User: The target is an orphan protein from bacteria, and the sequence may cover just one domain of it.
Target sequence: MDLYYVNNNSQTTGEHEVHKNGCNFMPSNKAELGMHSTCSSAVQKAKNIYPNVDGCKFCIPNCHTR
The binder is a nanobody of 117 residues.
Starting binder sequence: EVQLVESGGGLVQTGGSLRLSCTASGSIVDFSKMGWYRQVPGTQYELVAGIFEGGRIKYEDSVKGRFTISRDNAKNTLYLQMNSLKPEDTGMYYCAGADEETGDESWGQGTQVTVSS

Backbone model:
């Protein structure tokens, strides 16, 4: 179980990035997604807030699709 | 969107040096965070060195004293000087940047560094 966040600012391409607690590139303007056992669960939760999301390439690469 | 392109990787012997460059297609002045990650395929990404808000620099413990990160905003370029290279430094090196104000998070395609014994 890890704590996850989603960046409230979108990328130029429209996605909001999901980060795991401890990420070196954690945004300050973020929404808390709560505790999740997988990054897939956290990404799915983020989709309830924003239609386009993606995982951070570095902190949750298994959920990064770009 | 700002594109990042890494260069300067290659094959080098133990004890050698390489200088990595990360050239941006636009201004990096608003990137409040920039850094270098490395990865051996099948492993987690490791932050090698980063420059953060206020000019604060962070190095991974195993590279301290051997690697130096710097940025040149006028040339829109981030550098990593790597000295006293070891086989353990082998990996794909990625340049990354984040603009806190716009939310943009950027990275390059990577440059391979291979250190032979």
């Amino acid at each position: 179980m890890d704590l996850y966040y989603v960046n409230n600012n979108s990328q130029t391409t429209g996605e909001h990035e999901v980060h795991k607690n401890g990420c070196n590139f954690m945004p300050s303007n973020k929404a808390e997604l709560g505790m999740h056992s997988t990054c897939s669960s956290a990404v799915q939760k983020a989709k309830n807030i924003y239609p386009n999301v993606d995982g951070c390439k570095f902190c949750i690469p298994n959920c990064h699709t770009r | 969107e700002v594109q990042l392109v890494e260069s300067g990787g290659g094959l080098v012997q133990t004890g050698g040096s390489l200088r990595l460059s990360c050239t941006a297609s636009g201004s990096i002045v608003d990137f409040s965070k920039m850094g270098w990650y490395r990865q051996v395929p099948g492993t987690q990404y490791e932050l090698v060195a980063g420059i953060f808000e206020g000019g604060r620099i962070k190095y991974e413990d195993s590279v301290k004293g051997r690697f130096t990160i710097s940025r040149d905003n006028a040339k829109n370029t981030l550098y990593l000087q790597m000295n006293s290279l070891k086989p353990e430094d082998t990996g794909m090196y990625y340049c990354a940047g984040a603009d806190e104000e716009t939310g943009d998070e950027s990275w390059g395609q990577g440059t391979q560094v291979t250190v032979s014994s």
Where does the binder sit, and what holds it there?

Model: In the modelled complex, the nanobody covers two neighbouring parts of the target. One is greasy: target Phe25 and Phe58, with Asn24, Pro27, Lys57 and Pro61 around them. Binder Lys33, Tyr37, Tyr45, Phe52, Tyr94, Ala96, Ala98 and Trp107 pack there. The other is polar: target Gln11, Thr12, Glu17 and His19, met by Asp104 and Glu105 from the binder's CDR3 loop. Between them, binder Glu100 hydrogen-bonds to target Ser28. Everything here, structures and effects alike, comes from a prediction model's scoring of the interface, and no experiment has confirmed any of it.

User: The first round makes two replacements, Lys33 to Ile in CDR1 and Gly97 to Trp in CDR3. What happens?

Model: Predicted affinity falls sharply, so the baseline stays as it was. Lys33 packs on target Phe25, and Gly97 only grazes the same ring. With Ile33 and Trp97, the model no longer settles on a trustworthy placement, so there are no new contacts to read. One possible reason is that Trp97 is too bulky for a spot that held no side chain, but the pair can't be separated.

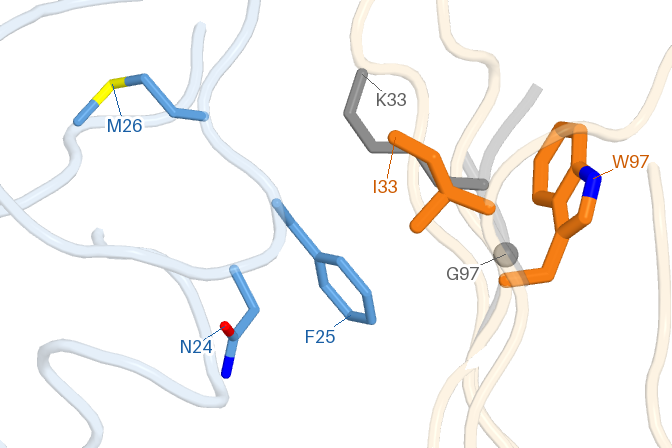
Lys33 to Ile and Gly97 to Trp near target Asn24, Phe25 and Met26, with old side chains gray, new ones orange and target residues blue. The close-ups each come from a single predicted structure, whose polar contacts are dashed; the text follows the consensus of the predictions, so the two can differ.

User: Next, Lys33 to Ala together with Glu100 to Lys. Does the charge at position 100 matter?

Model: The modelled interaction becomes much weaker, and both replacements are dropped. Glu100 packs on target Pro27 and Ser28 and hydrogen-bonds to Ser28, through both its backbone and its side chain. Lys100 reverses the charge, which plausibly disturbs that arrangement. Ala33 also shortens the side chain beside Phe25, so the charge can't take all the blame. The model is unsure where this variant sits.

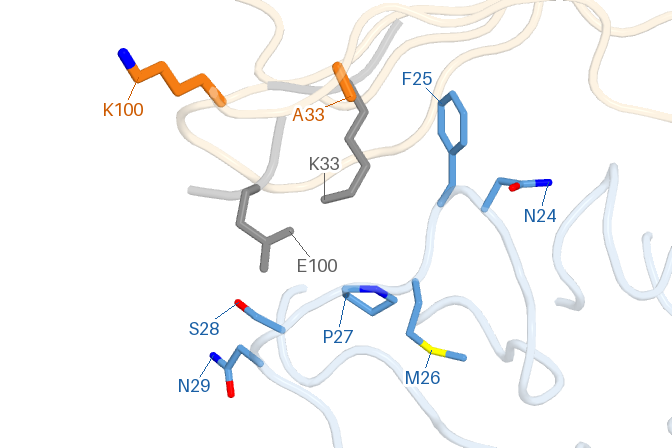
Glu100 to Lys and Lys33 to Ala, with the variant laid onto the earlier design's pose, near target Asn24, Phe25, Met26, Pro27, Ser28 and Asn29.

User: Then two CDR3 glycines are replaced, Gly97 to Gln and Gly103 to Arg. How do they fare?

Model: Predicted binding is greatly reduced, and the baseline keeps both glycines. Gly97 lies lightly against target Phe25, while Gly103 brushes Asn7, Asn9 and Gln11. Both replacements put long side chains where there were none, and crowding is a reasonable guess. The variant's placement is too uncertain to show which one does the harm.

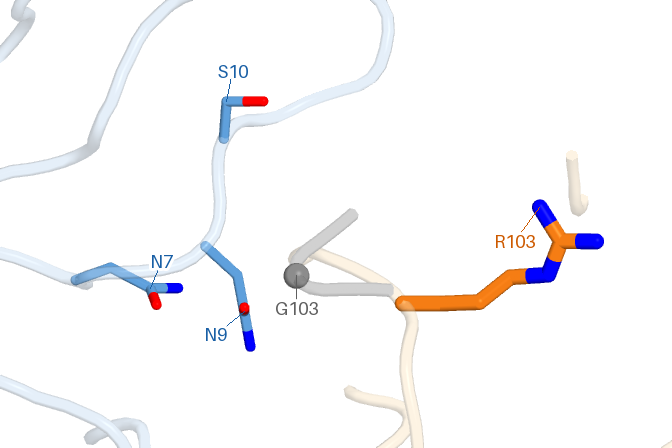
Gly103 to Arg near target Asn7, Asn9 and Ser10.

User: What about Lys33 to Tyr with Glu100 to Thr? Thr can still form hydrogen bonds.

Model: Even so, predicted affinity drops steeply, and the baseline doesn't change. Thr100 is shorter than Glu100 and uncharged, so it may not reach Ser28 in the same way. Tyr33 offers an aromatic ring to Phe25, but any benefit is invisible here: the model can't place the complex reliably, and the two effects are tangled together.

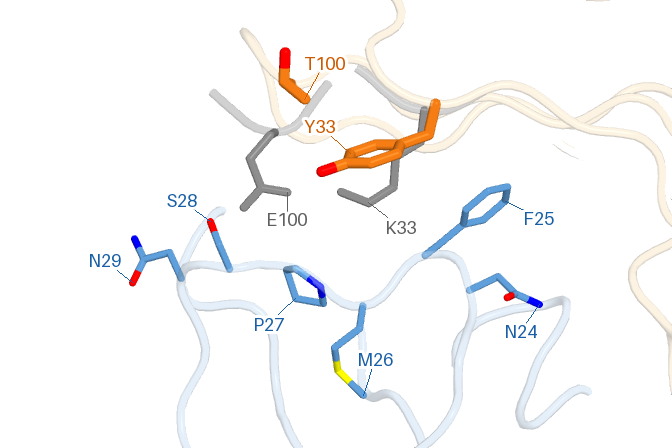
Glu100 to Thr and Lys33 to Tyr near target Asn24, Phe25, Met26, Pro27, Ser28 and Asn29.

User: Now Gly97 to Glu and Glu105 to Asp. The second keeps the negative charge.

Model: The predicted interaction is far weaker, so neither is carried forward. Glu105 does a lot in the baseline: its backbone hydrogen-bonds to target Gln11, its side chain hydrogen-bonds to His19, and it packs on Glu17 despite the like charges. Asp105 has the same charge on a shorter side chain, which may cost it reach. Glu97, meanwhile, brings a charge up to greasy Phe25. With no dependable pose, the shares stay unknown.

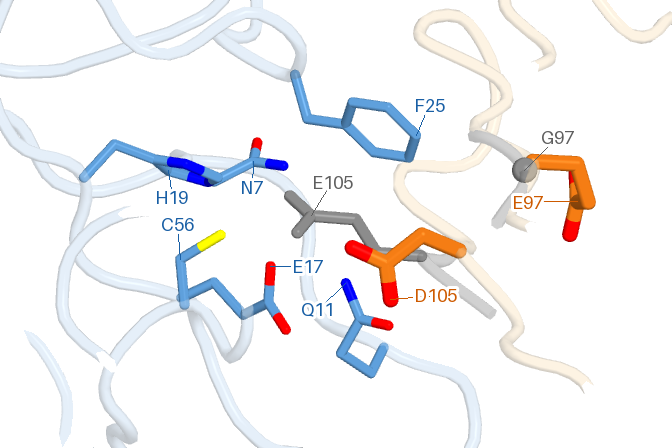
Glu105 to Asp and Gly97 to Glu near target Asn7, Gln11, Glu17, His19, Phe25 and Cys56.

User: The next round pairs Phe52 to Thr, in CDR2, with Glu100 to Leu. What does the model show?

Model: Predicted affinity again falls by a wide margin, and the baseline stands. Phe52 packs on target Asn24 and Phe25, but Thr52 holds no lasting contact, and neither does Leu100. Lys33 gains packing and a hydrogen bond at Asn24, and Tyr45 gains a hydrogen bond to Lys57. Against that, Glu105 loses its backbone bond to Gln11 and its packing on Glu17. Leu100 can't replace the polar bonds to Ser28, a likely part of the loss.

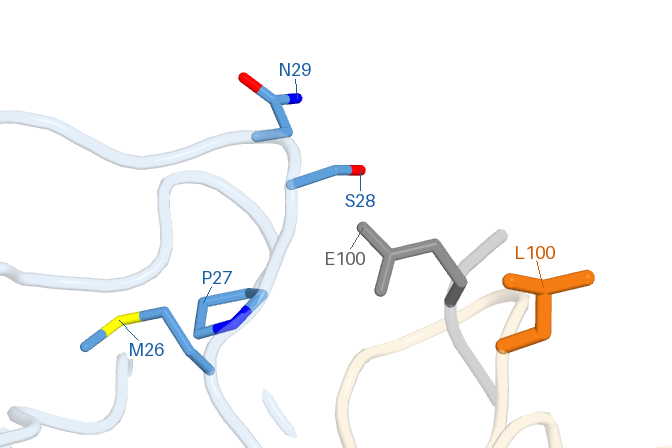
Glu100 to Leu near target Met26, Pro27, Ser28 and Asn29.

User: Then Met34 to His in CDR1, along with Asp104 to Phe in CDR3?

Model: Predicted binding is improved, and both replacements join the baseline. Position 34 only skims target Phe25 before and after. At 104, Asp's hydrogen bond to the backbone of Thr12 gives way to Phe packing on Thr12 itself. Gly103 also gains backbone hydrogen bonds to Asn7 and Gln11. A larger nonpolar side chain probably covers Thr12 better than a small charged one, though His34 hasn't been tested apart from it.

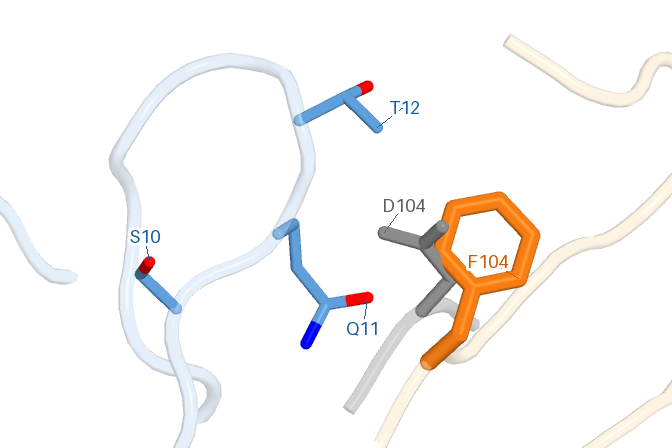
Asp104 to Phe near target Ser10, Gln11 and Thr12.

User: On that new baseline, Lys33 to Ala comes with Gly103 to His. What changes?

Model: The modelled interaction gets weaker, so Lys33 and Gly103 remain. Ala33 still packs on Phe25. His103 loses the backbone hydrogen bonds to Asn7 and Gln11, keeping only light touches. Glu100 loses its bond to the backbone of Ser28, and Glu105 its bond to Asn7 and its packing on Gln11. An added side chain at 103 may push the loop away from the polar edge.

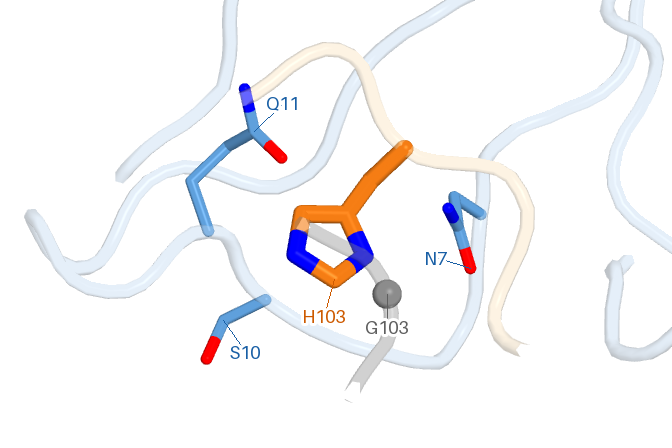
Gly103 to His, with the old binder laid onto the new pose, near target Asn7, Ser10 and Gln11.

User: How about two methionines, Lys33 to Met and Ala96 to Met?

Model: Predicted affinity falls heavily, and the baseline is kept. Ala96, in CDR3, packs on target Phe25 and Phe58. Met is much longer and might overfill that space, but the model gives no reliable position for the variant, and Met33 changes the same neighbourhood. That makes crowding a guess.

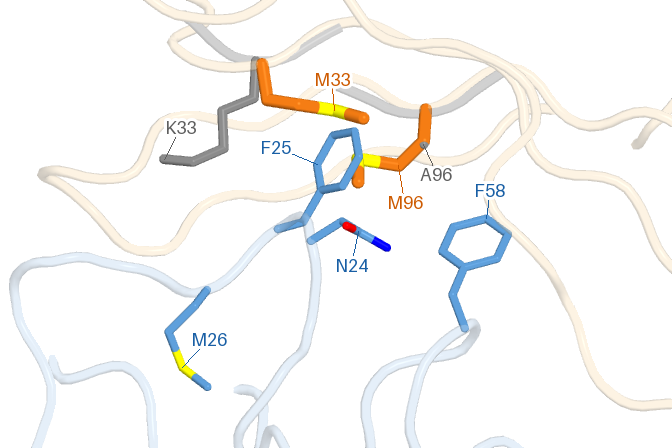
Lys33 to Met and Ala96 to Met, with the variant laid onto the earlier design's pose, near target Asn24, Phe25, Met26 and Phe58.

User: And Phe52 to Leu with Thr102 to Asn?

Model: Predicted binding is reduced, and neither replacement is adopted. Leu52 just grazes Asn24, where Phe52 packed on both Asn24 and Phe25. Losing the aromatic ring probably costs contact area. Position 102 touches target Asn9 lightly either way. Further along CDR3, Gly103 loses its backbone bond to Gln11, and Glu105 stops packing on that residue.

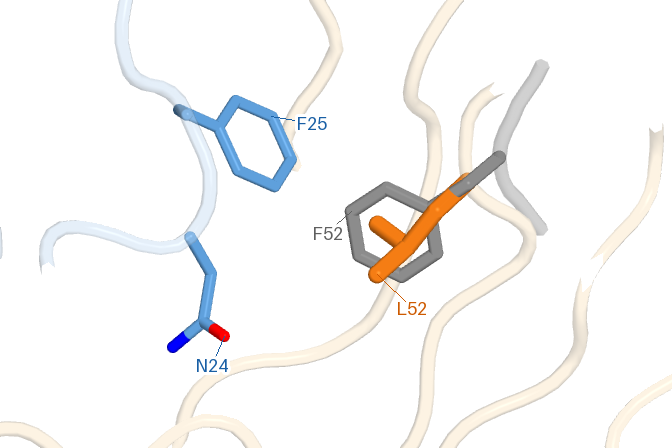
Phe52 to Leu near target Asn24 and Phe25.

User: Next come two branched side chains, Lys33 to Val and Ala96 to Ile. Do they suit the greasy patch?

Model: They do pack there, yet predicted affinity falls, and the baseline holds. Val33 stays on Phe25, and Ile96 on Phe25 and Phe58. Tyr37 even gains a hydrogen bond to Asn24, and Leu47 packs on Phe25. On the other side, Phe52 leaves Asn24, and Glu100 swaps its side-chain bonds to Ser28 for one between backbones. Those lost polar bonds may outweigh the gains, but the contacts don't settle it.

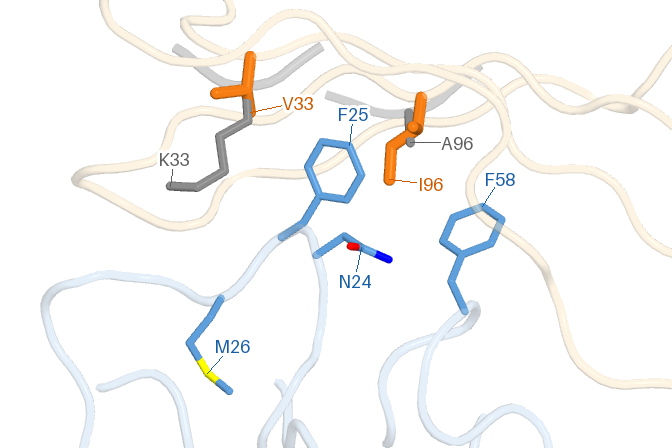
Ala96 to Ile and Lys33 to Val near target Asn24, Phe25, Met26 and Phe58.

User: In CDR2, what do Phe52 to Tyr and Lys58 to Gln do?

Model: Together they weaken the predicted interaction, so both are left out. Tyr52 only brushes Asn24 and Phe25, where Phe52 packed firmly. Gln58 loses the hydrogen bond that Lys58 makes to Asn24. Tyr's added polar group may fit poorly against this patch, but both replacements loosen the hold on Asn24, so the cost can't be divided.

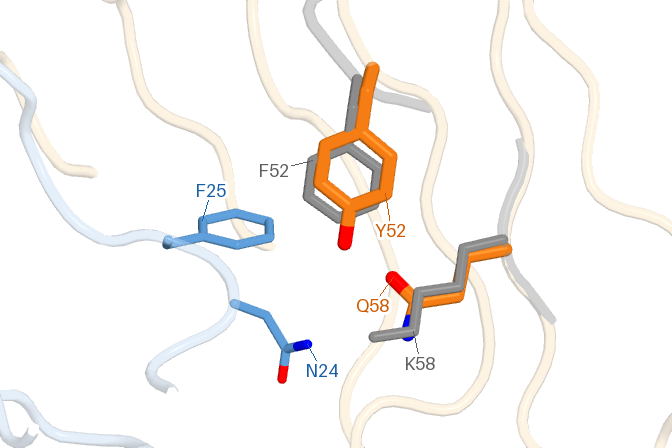
Phe52 to Tyr and Lys58 to Gln near target Asn24 and Phe25.

User: Now the two positions changed earlier are changed again, His34 to Tyr and Phe104 to His.

Model: Predicted binding is essentially unchanged, and the baseline keeps His34 and Phe104. Tyr34 skims Phe25 just as His34 does. His104 touches Ser10, Gln11 and Thr12 only lightly, where Phe104 packed on Thr12. The lighter contact would suggest a loss, so the contacts don't explain the level result.

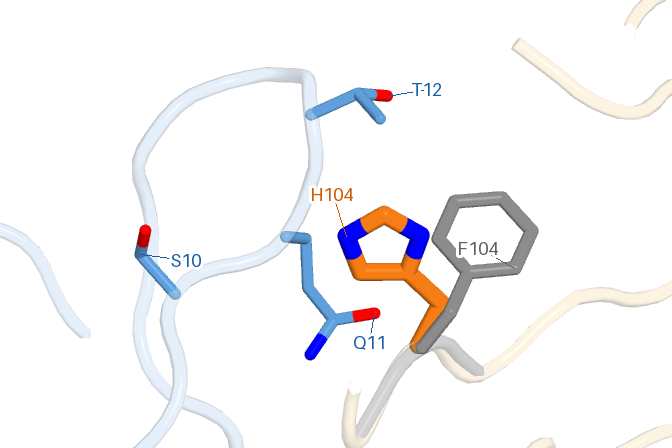
Phe104 to His near target Ser10, Gln11 and Thr12.

User: The glycines come up again, with Gly97 to Ser and Gly103 to Ile. Is a small residue at 97 tolerated?

Model: This pair can't say, because predicted affinity falls a long way, and the baseline stays put. Ser97 touches Phe25 as lightly as Gly97 did. Ile103 packs on Asn9 but gives up the backbone bonds to Asn7 and Gln11. Glu100 loses its hydrogen bonds to Ser28, and Glu105 its bond to Asn7. A greasy side chain at 103 seems a poor trade for those polar links.

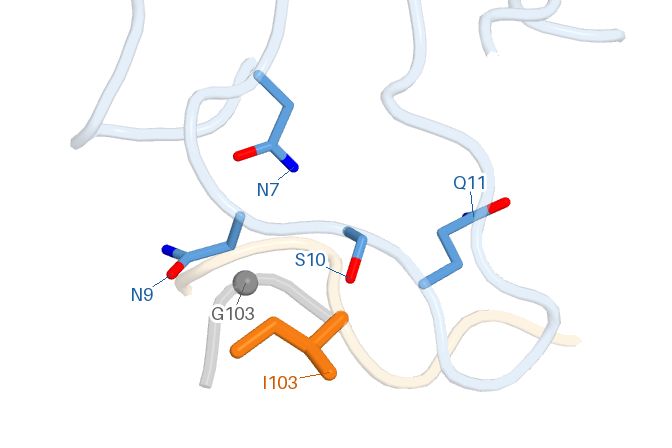
Gly103 to Ile near target Asn7, Asn9, Ser10 and Gln11.

User: Then Ala96 to Val and Asp99 to Ser, both in CDR3?

Model: The modelled interaction gets stronger, and the baseline takes on both. Val96 still packs on Phe25 and Phe58, and its slightly larger nonpolar side chain may fill the space better than Ala. Position 99 has no lasting contact before or after. Lys33 gains a hydrogen bond to the backbone of Met26, Tyr37 one to Asn24, and Phe104 now packs on Gln11 too. Ala98 stops packing on Phe25, and Glu100 loses its bond to the backbone of Ser28. Val96 looks the likelier contributor, but it wasn't tested alone.

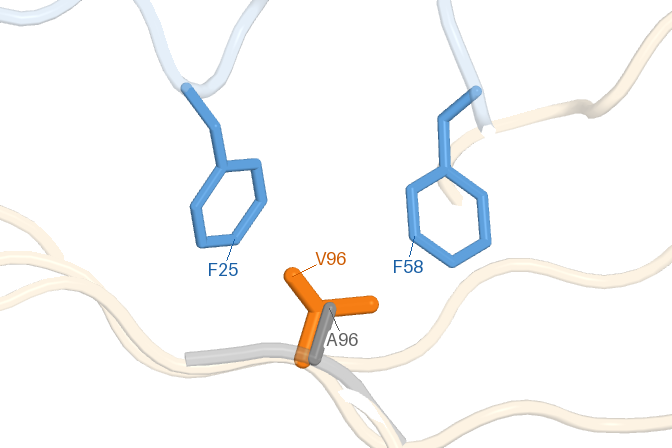
Ala96 to Val near target Phe25 and Phe58.

User: What follows from Lys33 to Arg with Gly103 to Phe?

Model: A severe drop in predicted affinity, so the baseline is unaltered. Arg33 keeps both of Lys33's contacts, the packing on Phe25 and the bond to the backbone of Met26. Phe103 packs on His19 and Phe25, but the backbone bonds to Asn7 and Gln11 disappear. Glu105 also loses its bond to Asn7 and its packing on Gln11 and Glu17. The visible damage is around 103, where a bulky ring may displace the loop.

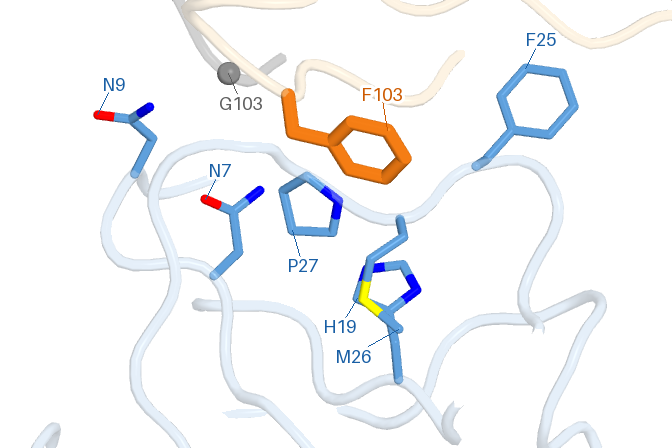
Gly103 to Phe near target Asn7, Asn9, His19, Phe25, Met26 and Pro27.

User: And Phe52 to Trp with Glu105 to Ile? The second would remove the like charge near Glu17.

Model: It does, but predicted binding is still reduced, and the baseline is retained. Ile105 keeps the backbone bond to Gln11 and packs on Phe25, yet it can't make the side-chain hydrogen bonds to Asn7 and His19. That loss probably matters more than the relief from Glu17. Trp52 packs on Asn24 but no longer on Phe25, so it may share the cost.

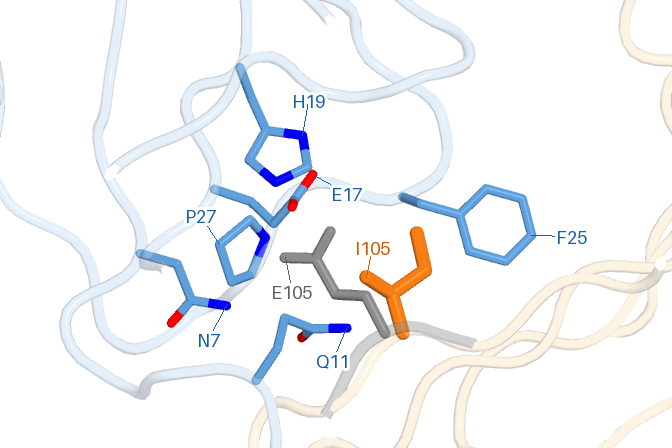
Glu105 to Ile near target Asn7, Gln11, Glu17, His19, Phe25 and Pro27.

User: Now two leucines in CDR3, Ala98 to Leu and Phe104 to Leu.

Model: Predicted affinity rises, and both enter the baseline. Leu98 packs on Phe25 and Pro27, where Ala98 made only slight contact. Leu104 packs on Gln11 and Thr12, as Phe104 did. Some contacts go: Glu1's hydrogen bond to Thr12, Lys33's to the backbone of Met26, and Phe52's packing on Phe25. The new greasy contact from Leu98 is a plausible source of the gain, though the two leucines came together.

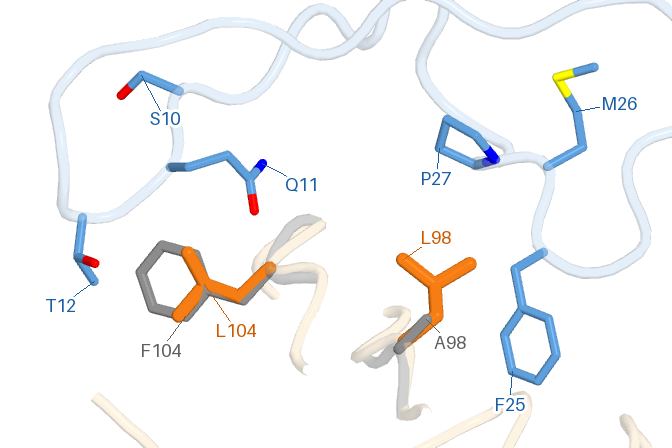
Phe104 to Leu and Ala98 to Leu near target Ser10, Gln11, Thr12, Phe25, Met26 and Pro27.

User: Which design is best overall, and how does it compare with the start?

Model: The best is this latest baseline, carrying His34, Val96, Leu98, Ser99 and Leu104. Its predicted affinity is far above the starting design's, and the model places it with confidence.
Final binder sequence: EVQLVESGGGLVQTGGSLRLSCTASGSIVDFSKHGWYRQVPGTQYELVAGIFEGGRIKYEDSVKGRFTISRDNAKNTLYLQMNSLKPEDTGMYYCVGLSEETGLESWGQGTQVTVSS

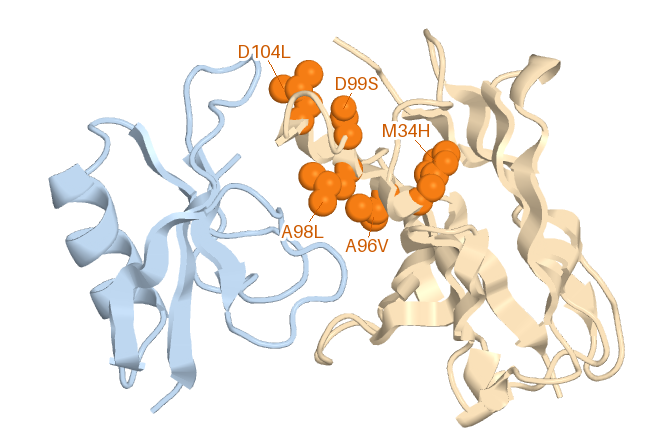
The whole final complex, with the target pale blue, the binder pale orange, and the side chains that differ from the start shown as orange spheres.

User: So what does this target want from a binder?

Model: The predictions favor a nonpolar surface over target Phe25 and Phe58, flanked by precise polar contacts. Tyr37, Tyr45, Tyr94 and Trp107 form a framework base there that was never varied. At 96, compact Val did well, while Ile and Met came with losses, each beside a changed Lys33. At 98, Leu adds reach to Phe25 and Pro27. At 52, Phe is the safest choice, since Thr, Leu, Tyr and Trp all appeared in weaker pairs.

On the polar side, the predictions favor Glu at 100 for Ser28, and Glu at 105 for Asn7 and His19. Shorter, greasy or oppositely charged stand-ins at 100 all did badly, as did Asp and Ile at 105. At 104, Phe and Leu came with gains and His held level, so the preference for a nonpolar side chain there is mild.

The predictions advise against adding side chains at Gly97 or Gly103. Every such attempt lost ground, and at 103 the glycine's backbone bonds to Asn7 and Gln11 went whenever the variant could be placed. Lys33 is also best left alone, with more doubt: no substitute came out ahead, but each was tested with a second replacement, and several kept the packing on Phe25.